What a nanobody needs to hold the strand face of the toxin CcdB

How does a binder hold a surface that is greasy in the middle and polar at the rim? That is the problem posed by this site on CcdB from a Geminicoccaceae bacterium, a member of a toxin family known for poisoning DNA gyrase. Its strands offer valine, alanine, proline and isoleucine side chains, which call for nonpolar partners, while nearby sit a glutamate, arginines, an asparagine and a histidine, which can reward hydrogen bonds or opposite charge. Every structure discussed here is a computer prediction, and binding is judged by scoring those predictions, not by experiment.

The target sequence is MKQFDIVRYESTFGLVIESDLIPKERWVLVAPLIRNLPRAGALNPVIPVAGIDHVLHIRSMASVRRDALEDTGENVIDSRDAVIRAVDFLICGI

The binder is a nanobody, and its starting sequence is EVQLVESGGGLVQAGGSLRLSCVASGIDNFLIRMAWYRQPPGNERDWVATINVFNKTYADSVKGRFTVSRDNAKNTLYLQMNSLEPEDTATYYCWDENNNIWGQGTLVTVSS

Backbone model:
Amino acid sequence: MKQFDIVRYESTFGLVIESDLIPKERWVLVAPLIRNLPRAGALNPVIPVAGIDHVLHIRSMASVRRDALEDTGENVIDSRDAVIRAVDFLICGI
Amino acid sequence: EVQLVESGGGLVQAGGSLRLSCVASGIDNFLIRMAWYRQPPGNERDWVATINVFNKTYADSVKGRFTVSRDNAKNTLYLQMNSLEPEDTATYYCWDENNNIWGQGTLVTVSS
């Protein structure tokens, strides 16, 4: 599991948020990717998952056990700037 | 507006199973944080289970017997109830915590 990998928890996609420089542990920081979530914007950017738009709900990020996640094999490095801005917005209010 | 509709309630014998559904509809029809509550006859609403995106929690009285789940494609929340007991008799409600919206409820009656 690498930063910006798309993972799946049951029927919900998630995005790996933590940097690859962080030592791997049993837990990984993941934010949900949700279809049909209203009010997309800088705090909640739109991220395509297999060509279907999802909204990243950064405030709902959580530490999730790695063995509870399925790797989808998709990575959205092209969305890096949008994801980092959402984290900055949540934490720093910019 | 968001609307929640529960279904799947009914009469079941003790030891039996039911699956409740909660369908979300309206302009903003997917919900991140959802819960099931129940109101036994003559009592107040009691918390049953909560589903967050990556986490599920249960009241001690239902742990191991009830399972909450979600189907994002159908905007539907489920409550699978196994090993039902007469004390599980109640009206079951789904609740959207983010919007503070309740469904109308579905009655479950467990006969001994």
């Amino acid at each position: 599991m690498k930063q910006f990998d798309i993972v799946r928890y049951e029927s919900t996609f998630g995005l790996v948020i933590e940097s690859d420089l962080i030592p791997k542990e049993r837990w990984v920081l993941v934010a949900p990717l949700i279809r049909n979530l209203p009010r997309a914007g800088a705090l909640n950017p739109v991220i395509p998952v297999a060509g279907i738009d999802h909204v990243l709900h950064i405030r709902s990020m959580a530490s999730v056990r790695r063995d509870a996640l399925e790797d989808t094999g998709e990575n959205v490095i092209d969305s890096r700037d949008a994801v980092i801005r959402a984290v900055d917005f949540l934490i720093c209010g910019i | 507006e968001v609307q929640l509709v529960e279904s799947g309630g009914g009469l079941v014998q003790a030891g039996g199973s039911l699956r409740l559904s909660c369908v979300a509809s309206g302009i903003d029809n997917f919900l991140i944080r959802m819960a099931w509550y129940r109101q036994p006859p003559g009592n107040e609403r009691d918390w049953v289970a909560t589903i967050n995106v990556f986490n599920k929690t249960y009241a001690d009285s239902v742990k191991g017997r009830f399972t909450v789940s979600r189907d994002n494609a159908k905007n539907t929340l489920y409550l699978q109830m196994n090993s039902l007991e007469p004390e599980d008799t109640a009206t079951y409600y789904c609740w959207d915590e983010n919007n503070n919206i309740w469904g109308q409820g579905t009655l479950v009656t467990v006969s001994s």

Where does the starting binder touch the target? Residues are counted straight along each chain, not by an antibody numbering scheme. In CDR1, the binder's I32 packs against the target's I34 and H57. In CDR2, V53 meets T12 and P32, F54 lies over Y9, V30, A31, P32 and V64, and K56 forms a salt bridge with E10. From the framework, R70 gives a backbone hydrogen bond to S11, and N72 hydrogen-bonds to T12. This binder is the first parent sequence.

What happens in a mutant that combines I32->L in CDR1 with F54->V and N55->T in CDR2? Predicted affinity decreases sharply, and the parent sequence stays. I32 and F54 both pack on the target in the parent, while N55 only grazes Y9. In the mutant, none of the three new side chains has a position the model can be sure of. Valine is smaller than phenylalanine and may cover less of the nonpolar strand, but the three mutations arrive together, so the loss cannot be pinned on one.

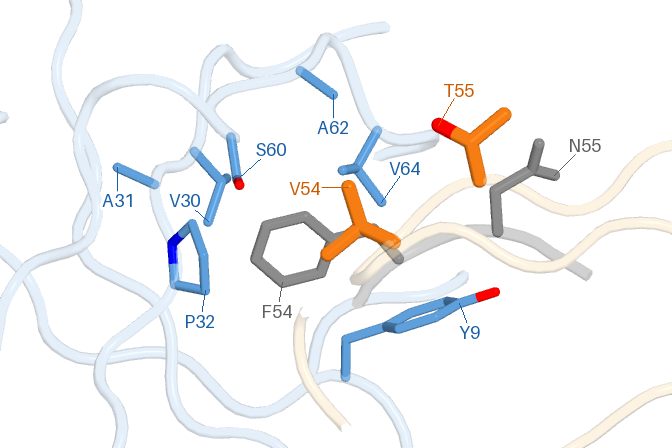
Close-up of F54->V and N55->T, with the old side chains gray, the new ones orange and the target's Y9, V30, A31, P32, S60, A62 and V64 blue. Each close-up shows one of several predicted models, with close polar atoms joined by dashes; the text follows the consensus of the predictions, so the two can differ.

What does F30->W, a single mutation in CDR1, do? Predicted affinity is essentially unchanged, so the parent sequence is kept. F30 sits at the margin of the interface, just within reach of the target's R35. W30 packs against L37 instead. The new contact looks useful, yet it brings no predicted gain, and the contacts do not explain why.

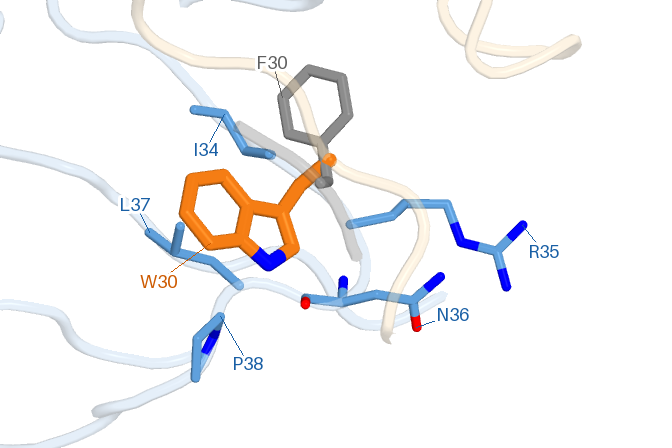
Close-up of F30->W, with the target's I34, R35, N36, L37 and P38 drawn.

And its neighbor in the same loop, in a mutant with N29->Y? Predicted affinity increases, and this mutant becomes the parent sequence. N29 makes only slight contact with the target's N36, whereas Y29 packs on L37 and P38. Around it, D28 gains packing and a backbone hydrogen bond to N36, and F30 now reaches T12. A likely reason is that tyrosine's aromatic ring gives leucine and proline a broad surface to pack on, which asparagine's small polar side chain cannot.

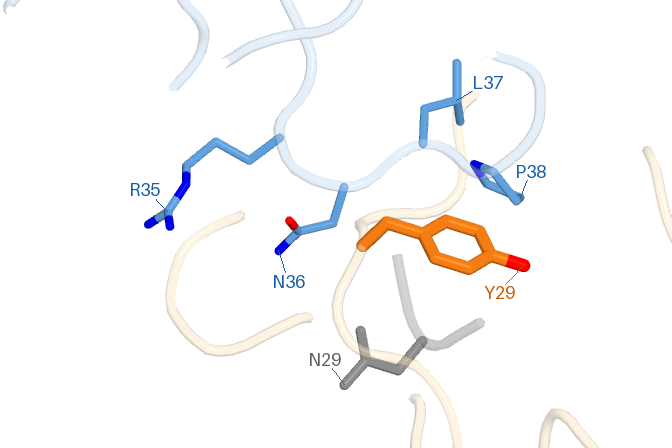
Close-up of N29->Y, the old binder laid onto the new pose, with the target's R35, N36, L37 and P38 drawn.

Does N52->E, in CDR2, alter anything? Predicted affinity stays about level, and the parent sequence remains. Neither N52 nor E52 makes a lasting contact with the target, although F30 loses its packing on T12. The added negative charge probably matters little because the side chain has no partner there.

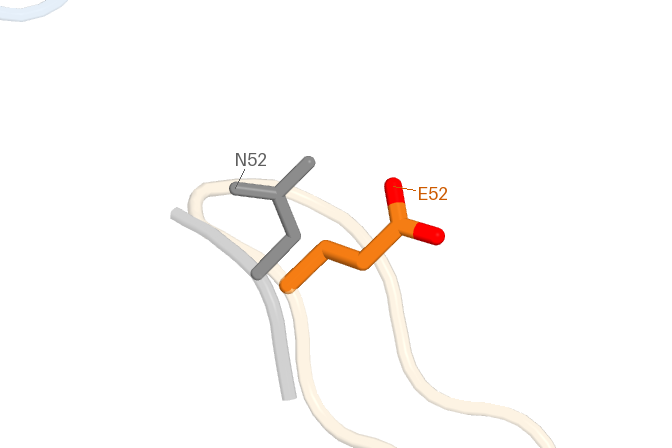
Close-up of N52->E, where no target residue is close enough to be drawn.

How does a mutant with Y29->I compare? Predicted affinity decreases, so Y29 stays in the parent sequence. The tyrosine packs on the target's L37 and P38, but the model cannot settle where I29 goes. Isoleucine is nonpolar too, so what is missing may be the aromatic ring.

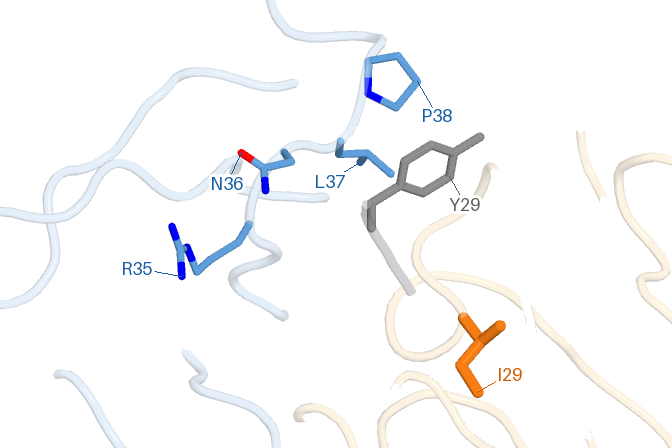
Close-up of Y29->I, the variant laid onto the earlier design's pose, with the target's R35, N36, L37 and P38 drawn.

What if Y29->L, F54->Y and K56->R are made at once? Predicted affinity decreases sharply, and the parent sequence is retained. The parent's Y29 packs on L37 and P38, F54 covers Y9, V30, A31, P32 and V64, and K56 pairs with E10. None of the three replacements is placed reliably. K56->R at least preserves the positive charge that suits E10, so it seems a less obvious suspect, but this mutant cannot separate the three effects.

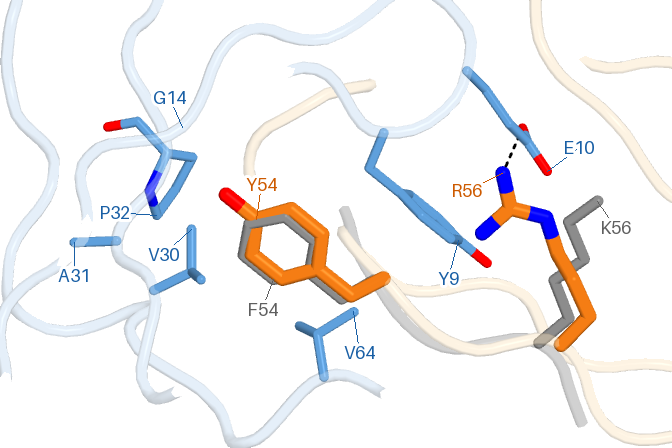
Close-up of F54->Y and K56->R, with the target's Y9, E10, G14, V30, A31, P32 and V64 drawn.

What becomes of a mutant with D28->Y, F30->L and F54->I? Its predicted affinity decreases sharply as well, leaving the parent sequence in place. D28 gives up packing and a backbone hydrogen bond at the target's N36, F30 its packing on T12 and I34, and F54 its broad nonpolar contact, with no dependable position for any newcomer. Leucine and isoleucine both lack phenylalanine's ring, which may contribute, though the share of each mutation is unknown.

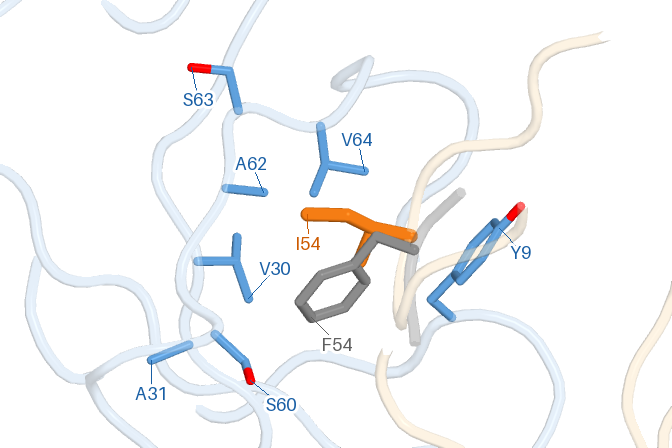
Close-up of F54->I, with the target's Y9, V30, A31, S60, A62, S63 and V64 drawn.

Can the same region take F30->H, I32->Q and F54->Y together? Predicted affinity decreases sharply, and the parent sequence carries on. F30 packs on T12 and I34, I32 on I34 and H57, and F54 on the strand residues Y9, V30, A31, P32 and V64. All of this becomes uncertain in the mutant. The set makes three nonpolar positions more polar, a plausible handicap against a largely nonpolar patch, but no single mutation can be blamed.

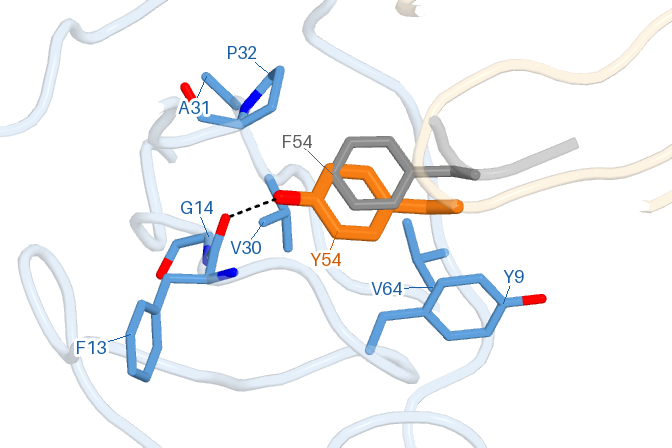
Close-up of F54->Y, with the target's Y9, F13, G14, V30, A31, P32 and V64 drawn.

What does D28->M do on its own? Predicted affinity decreases, so D28 is kept. In the parent sequence D28 packs on the target's N36 and hydrogen-bonds to it through its backbone, while the placement of M28 is too uncertain to credit with either contact. Methionine lacks aspartate's negative charge, which may matter here even though the side chain does not make that hydrogen bond.

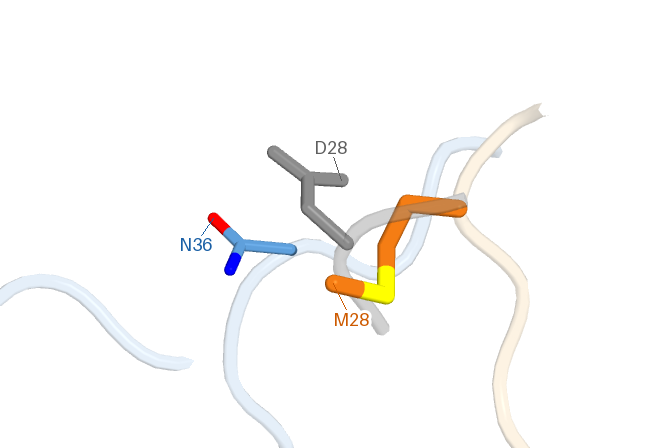
Close-up of D28->M, with the target's N36 drawn.

How does a mutant with only I32->L fare? Predicted affinity holds steady, and the parent sequence is unchanged. L32 still packs on the target's I34 but loses H57, while F30 and V53 each lose packing on T12. Leucine and isoleucine are nonpolar and equal in size, which may be why the exchange is tolerated.

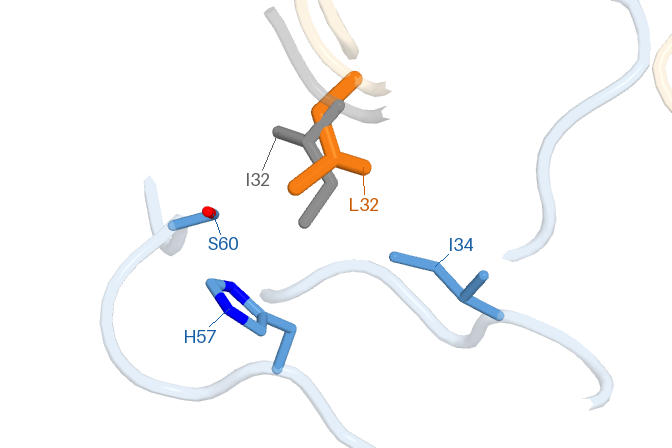
Close-up of I32->L, with the target's I34, H57 and S60 drawn.

What about Y29->R, F30->L and F54->W in one mutant? Predicted affinity decreases, and the parent sequence stays as it is. The parent packs Y29 on L37 and P38, F30 on T12 and I34, and F54 on Y9, V30, A31, P32 and V64. The model finds no trustworthy arrangement for R29, L30 or W54. Arginine puts a positive charge where tyrosine meets nonpolar side chains, which may hurt, but the combination hides how much each mutation costs.

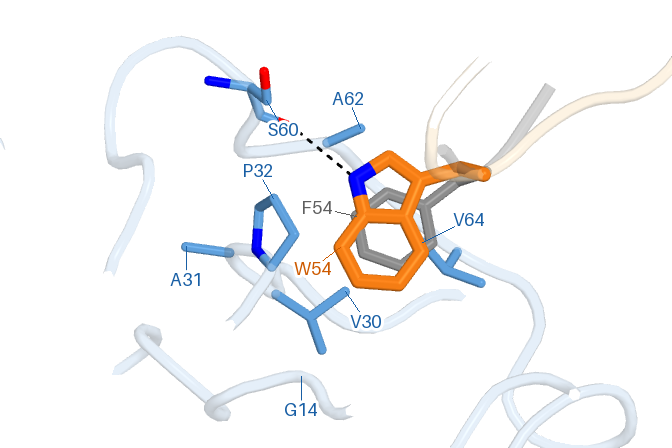
Close-up of F54->W, with the target's G14, V30, A31, P32, S60, A62 and V64 drawn.

Does D28->Y behave differently when it is alone? Predicted affinity decreases, and the parent sequence keeps its aspartate. Y28 finds no stable contact on the target, both D28 contacts with N36 disappear, and F30 lets go of T12. Tyrosine, like methionine, lacks the negative charge, so the same tentative reason applies.

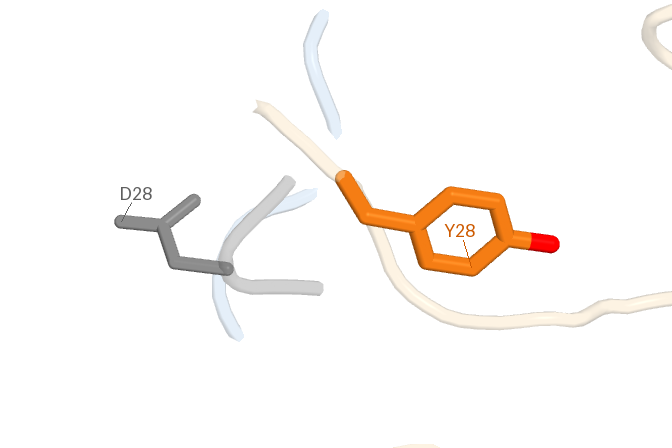
Close-up of D28->Y, the old binder laid onto the new pose, where no target residue is close enough to be drawn.

And a much smaller side chain, with D28->A? Predicted affinity decreases, so the parent sequence stands. A28 merely skims the target's P38, and the packing and backbone hydrogen bond at N36 are lost. Y29 also loses P38, and V53 loses T12. Alanine is small where tyrosine is large, so size alone does not account for D28's value; the missing charge remains the simpler guess.

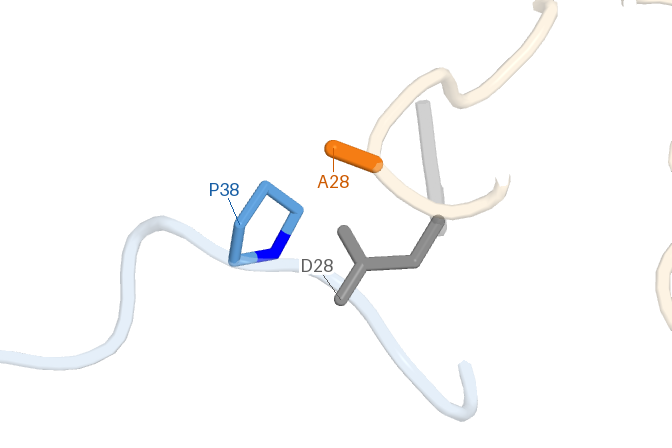
Close-up of D28->A, the old binder laid onto the new pose, with the target's P38 drawn.

What follows from combining F30->Q in CDR1, K56->R in CDR2 and N98->Y in CDR3? Predicted affinity increases, and this triple mutant becomes the parent sequence. Q30 keeps the packing on T12 and I34 and adds a hydrogen bond to T12. R56 keeps the salt bridge with E10 and adds a hydrogen bond to Y9. N98 has no lasting contact, whereas Y98 packs on L37, P38 and R39 and hydrogen-bonds to R39 and to the backbone of P38. Meanwhile I32 trades I34 for L37. Tyrosine can offer both an aromatic surface and a polar group, which may suit this mixed patch, but the gain belongs to the trio until something separates them.

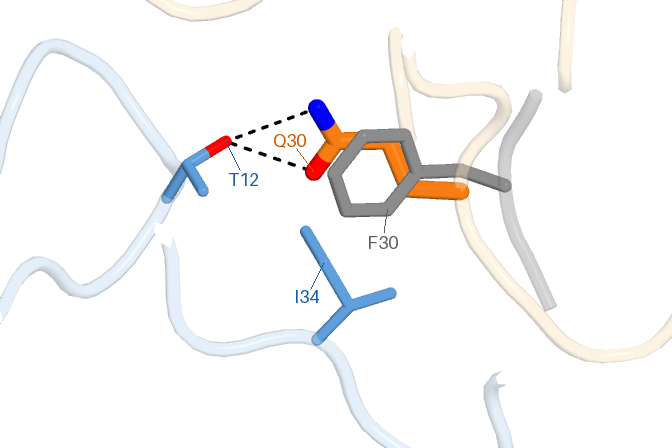
Close-up of F30->Q, with the target's T12 and I34 drawn.

With that CDR3 contact present, what does I32->V do? Predicted affinity decreases, and I32 stays in the parent sequence. I32 packs on the target's L37 and H57; V32 packs on I34 alone. D28 also loses its packing on N36, and Y98 its hydrogen bond to R39. Valine is smaller than isoleucine and probably fills less of this nonpolar pocket.

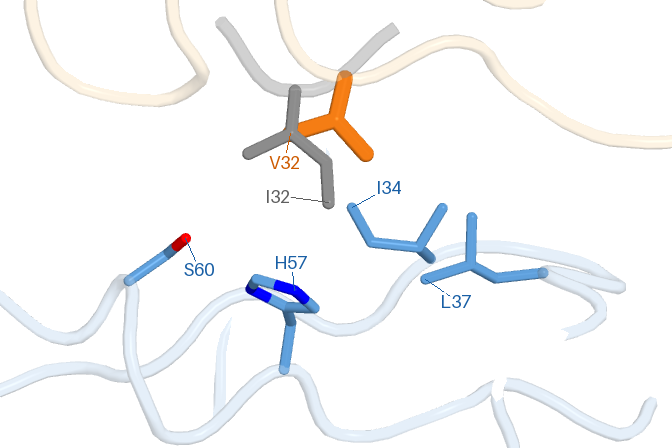
Close-up of I32->V, with the target's I34, L37, H57 and S60 drawn.

And I32->F at the same position? Predicted affinity increases greatly, and the mutant becomes the parent sequence. F32 packs on I34, L37 and H57 together. Nearby, D28 gains a backbone hydrogen bond to R35, while Q30 reaches R35's backbone through both its own backbone and its side chain. There are losses too: D28's packing on N36, Y29's on L37, and R56's hydrogen bond to Y9. The larger aromatic side chain likely covers more nonpolar surface, in keeping with leucine being neutral and valine unfavorable.

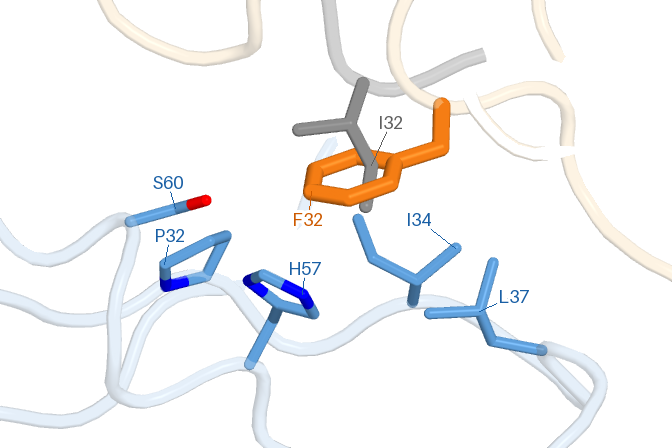
Close-up of I32->F, with the target's P32, I34, L37, H57 and S60 drawn.

How much does the CDR3 tyrosine matter, judged by Y98->T? Predicted affinity decreases, so Y98 remains in the parent sequence. T98 still packs on the target's P38 and keeps the backbone hydrogen bond to R39, but it loses the packing on L37 and R39 and the side-chain hydrogen bond to P38's backbone. D28's backbone bond to R35 and N99's hydrogen bond to R39 go as well. Threonine has a hydroxyl but no ring, which suggests that the aromatic surface counts.

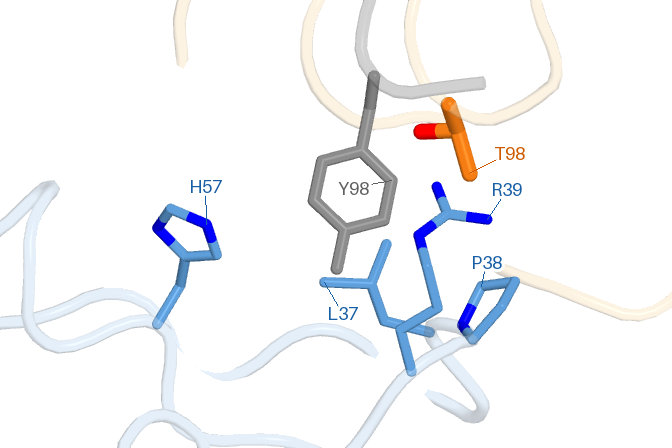
Close-up of Y98->T, with the target's L37, P38, R39 and H57 drawn.

Is Y29->M an acceptable exchange in this improved background? Predicted affinity decreases sharply, and the parent sequence keeps Y29. Here the tyrosine packs on the target's N36 and P38, while M29 has no lasting contact. The whole predicted pose moves: L31 now packs on I34, L37 and H57, while D28 loses its backbone hydrogen bonds to R35 and N36, and Q30 its bond to T12. Methionine is nonpolar and flexible but not aromatic, the same lack seen with isoleucine.

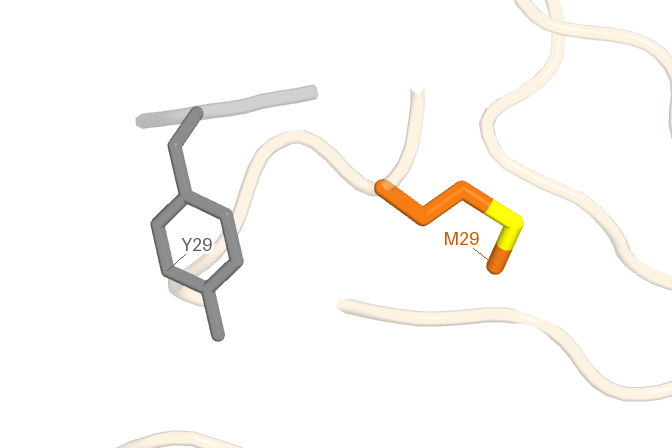
Close-up of Y29->M, the old binder laid onto the new pose, where no target residue is close enough to be drawn.

What does Q30->W do, now that position 30 carries glutamine? Predicted affinity decreases sharply, and the parent sequence stands. Q30 hydrogen-bonds to the target's T12, packs on I34 and R35, and bonds to R35's backbone; W30 keeps none of this. Y29 regains L37, but D28 loses its backbone bond to R35, F54 its packing on A62, and Y98 its side-chain bond to P38's backbone. Tryptophan is bulky and mostly nonpolar, so it probably cannot stand in for glutamine among these polar contacts.

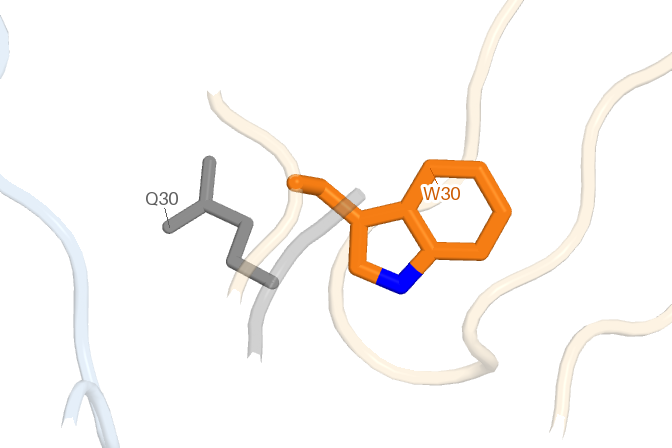
Close-up of Q30->W, the old binder laid onto the new pose, where no target residue is close enough to be drawn.

Which design ends up best? It is the mutant that gains I32->F, which also carries N29->Y, F30->Q, K56->R and N98->Y. Its predicted affinity is far higher than that of the starting binder, though whether it binds in reality is unknown.

The final sequence is EVQLVESGGGLVQAGGSLRLSCVASGIDYQLFRMAWYRQPPGNERDWVATINVFNRTYADSVKGRFTVSRDNAKNTLYLQMNSLEPEDTATYYCWDEYNNIWGQGTLVTVSS

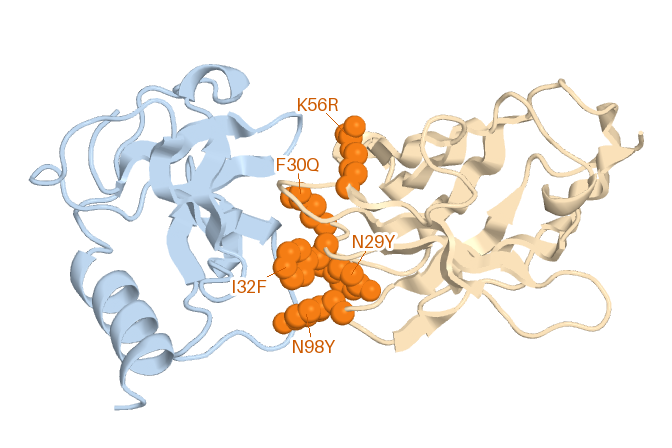
The whole final complex, with the target pale blue, the binder pale orange and the side chains that differ from the start shown as orange spheres.

So what does this target want from a binder? At position 32, facing the target's I34, L37 and H57, the predictions favor a large nonpolar side chain: phenylalanine is best, isoleucine and leucine are about equal, and valine is too small. At position 29, beside N36, L37 and P38, they favor tyrosine. Isoleucine and methionine each lower predicted affinity on their own, and leucine and arginine appear only in combinations that also fall.

At position 28 they favor aspartate over methionine, tyrosine or alanine. Its recorded hydrogen bonds come from the backbone, so the side chain's role remains an inference. Position 98 favors tyrosine over threonine, against L37, P38 and R39.

Position 30 depends on its surroundings. Tryptophan is neutral in place of the original phenylalanine but strongly unfavorable in place of glutamine, once glutamine bonds to T12 and R35. Glutamine itself arrives with two other mutations, so its own benefit is unproven.

In CDR2, F54 covers the nonpolar strand residues. Every mutant that replaces it, with valine, isoleucine, tyrosine or tryptophan, has lower predicted affinity, but always alongside other mutations, so keeping it is a cautious choice, not a settled rule. At position 56 a positive charge suits E10; arginine appears in one combination that falls and one that rises, so its advantage over lysine is open. Position 52 makes no lasting contact, and glutamate there changes little.

What is best avoided? The predictions disfavor shrinking the side chain at 32, giving up the aromatic rings at 29 and 98, and replacing the aspartate at 28. They favor matching large nonpolar and aromatic side chains to the greasy patch, while keeping polar and charged partners for its rim.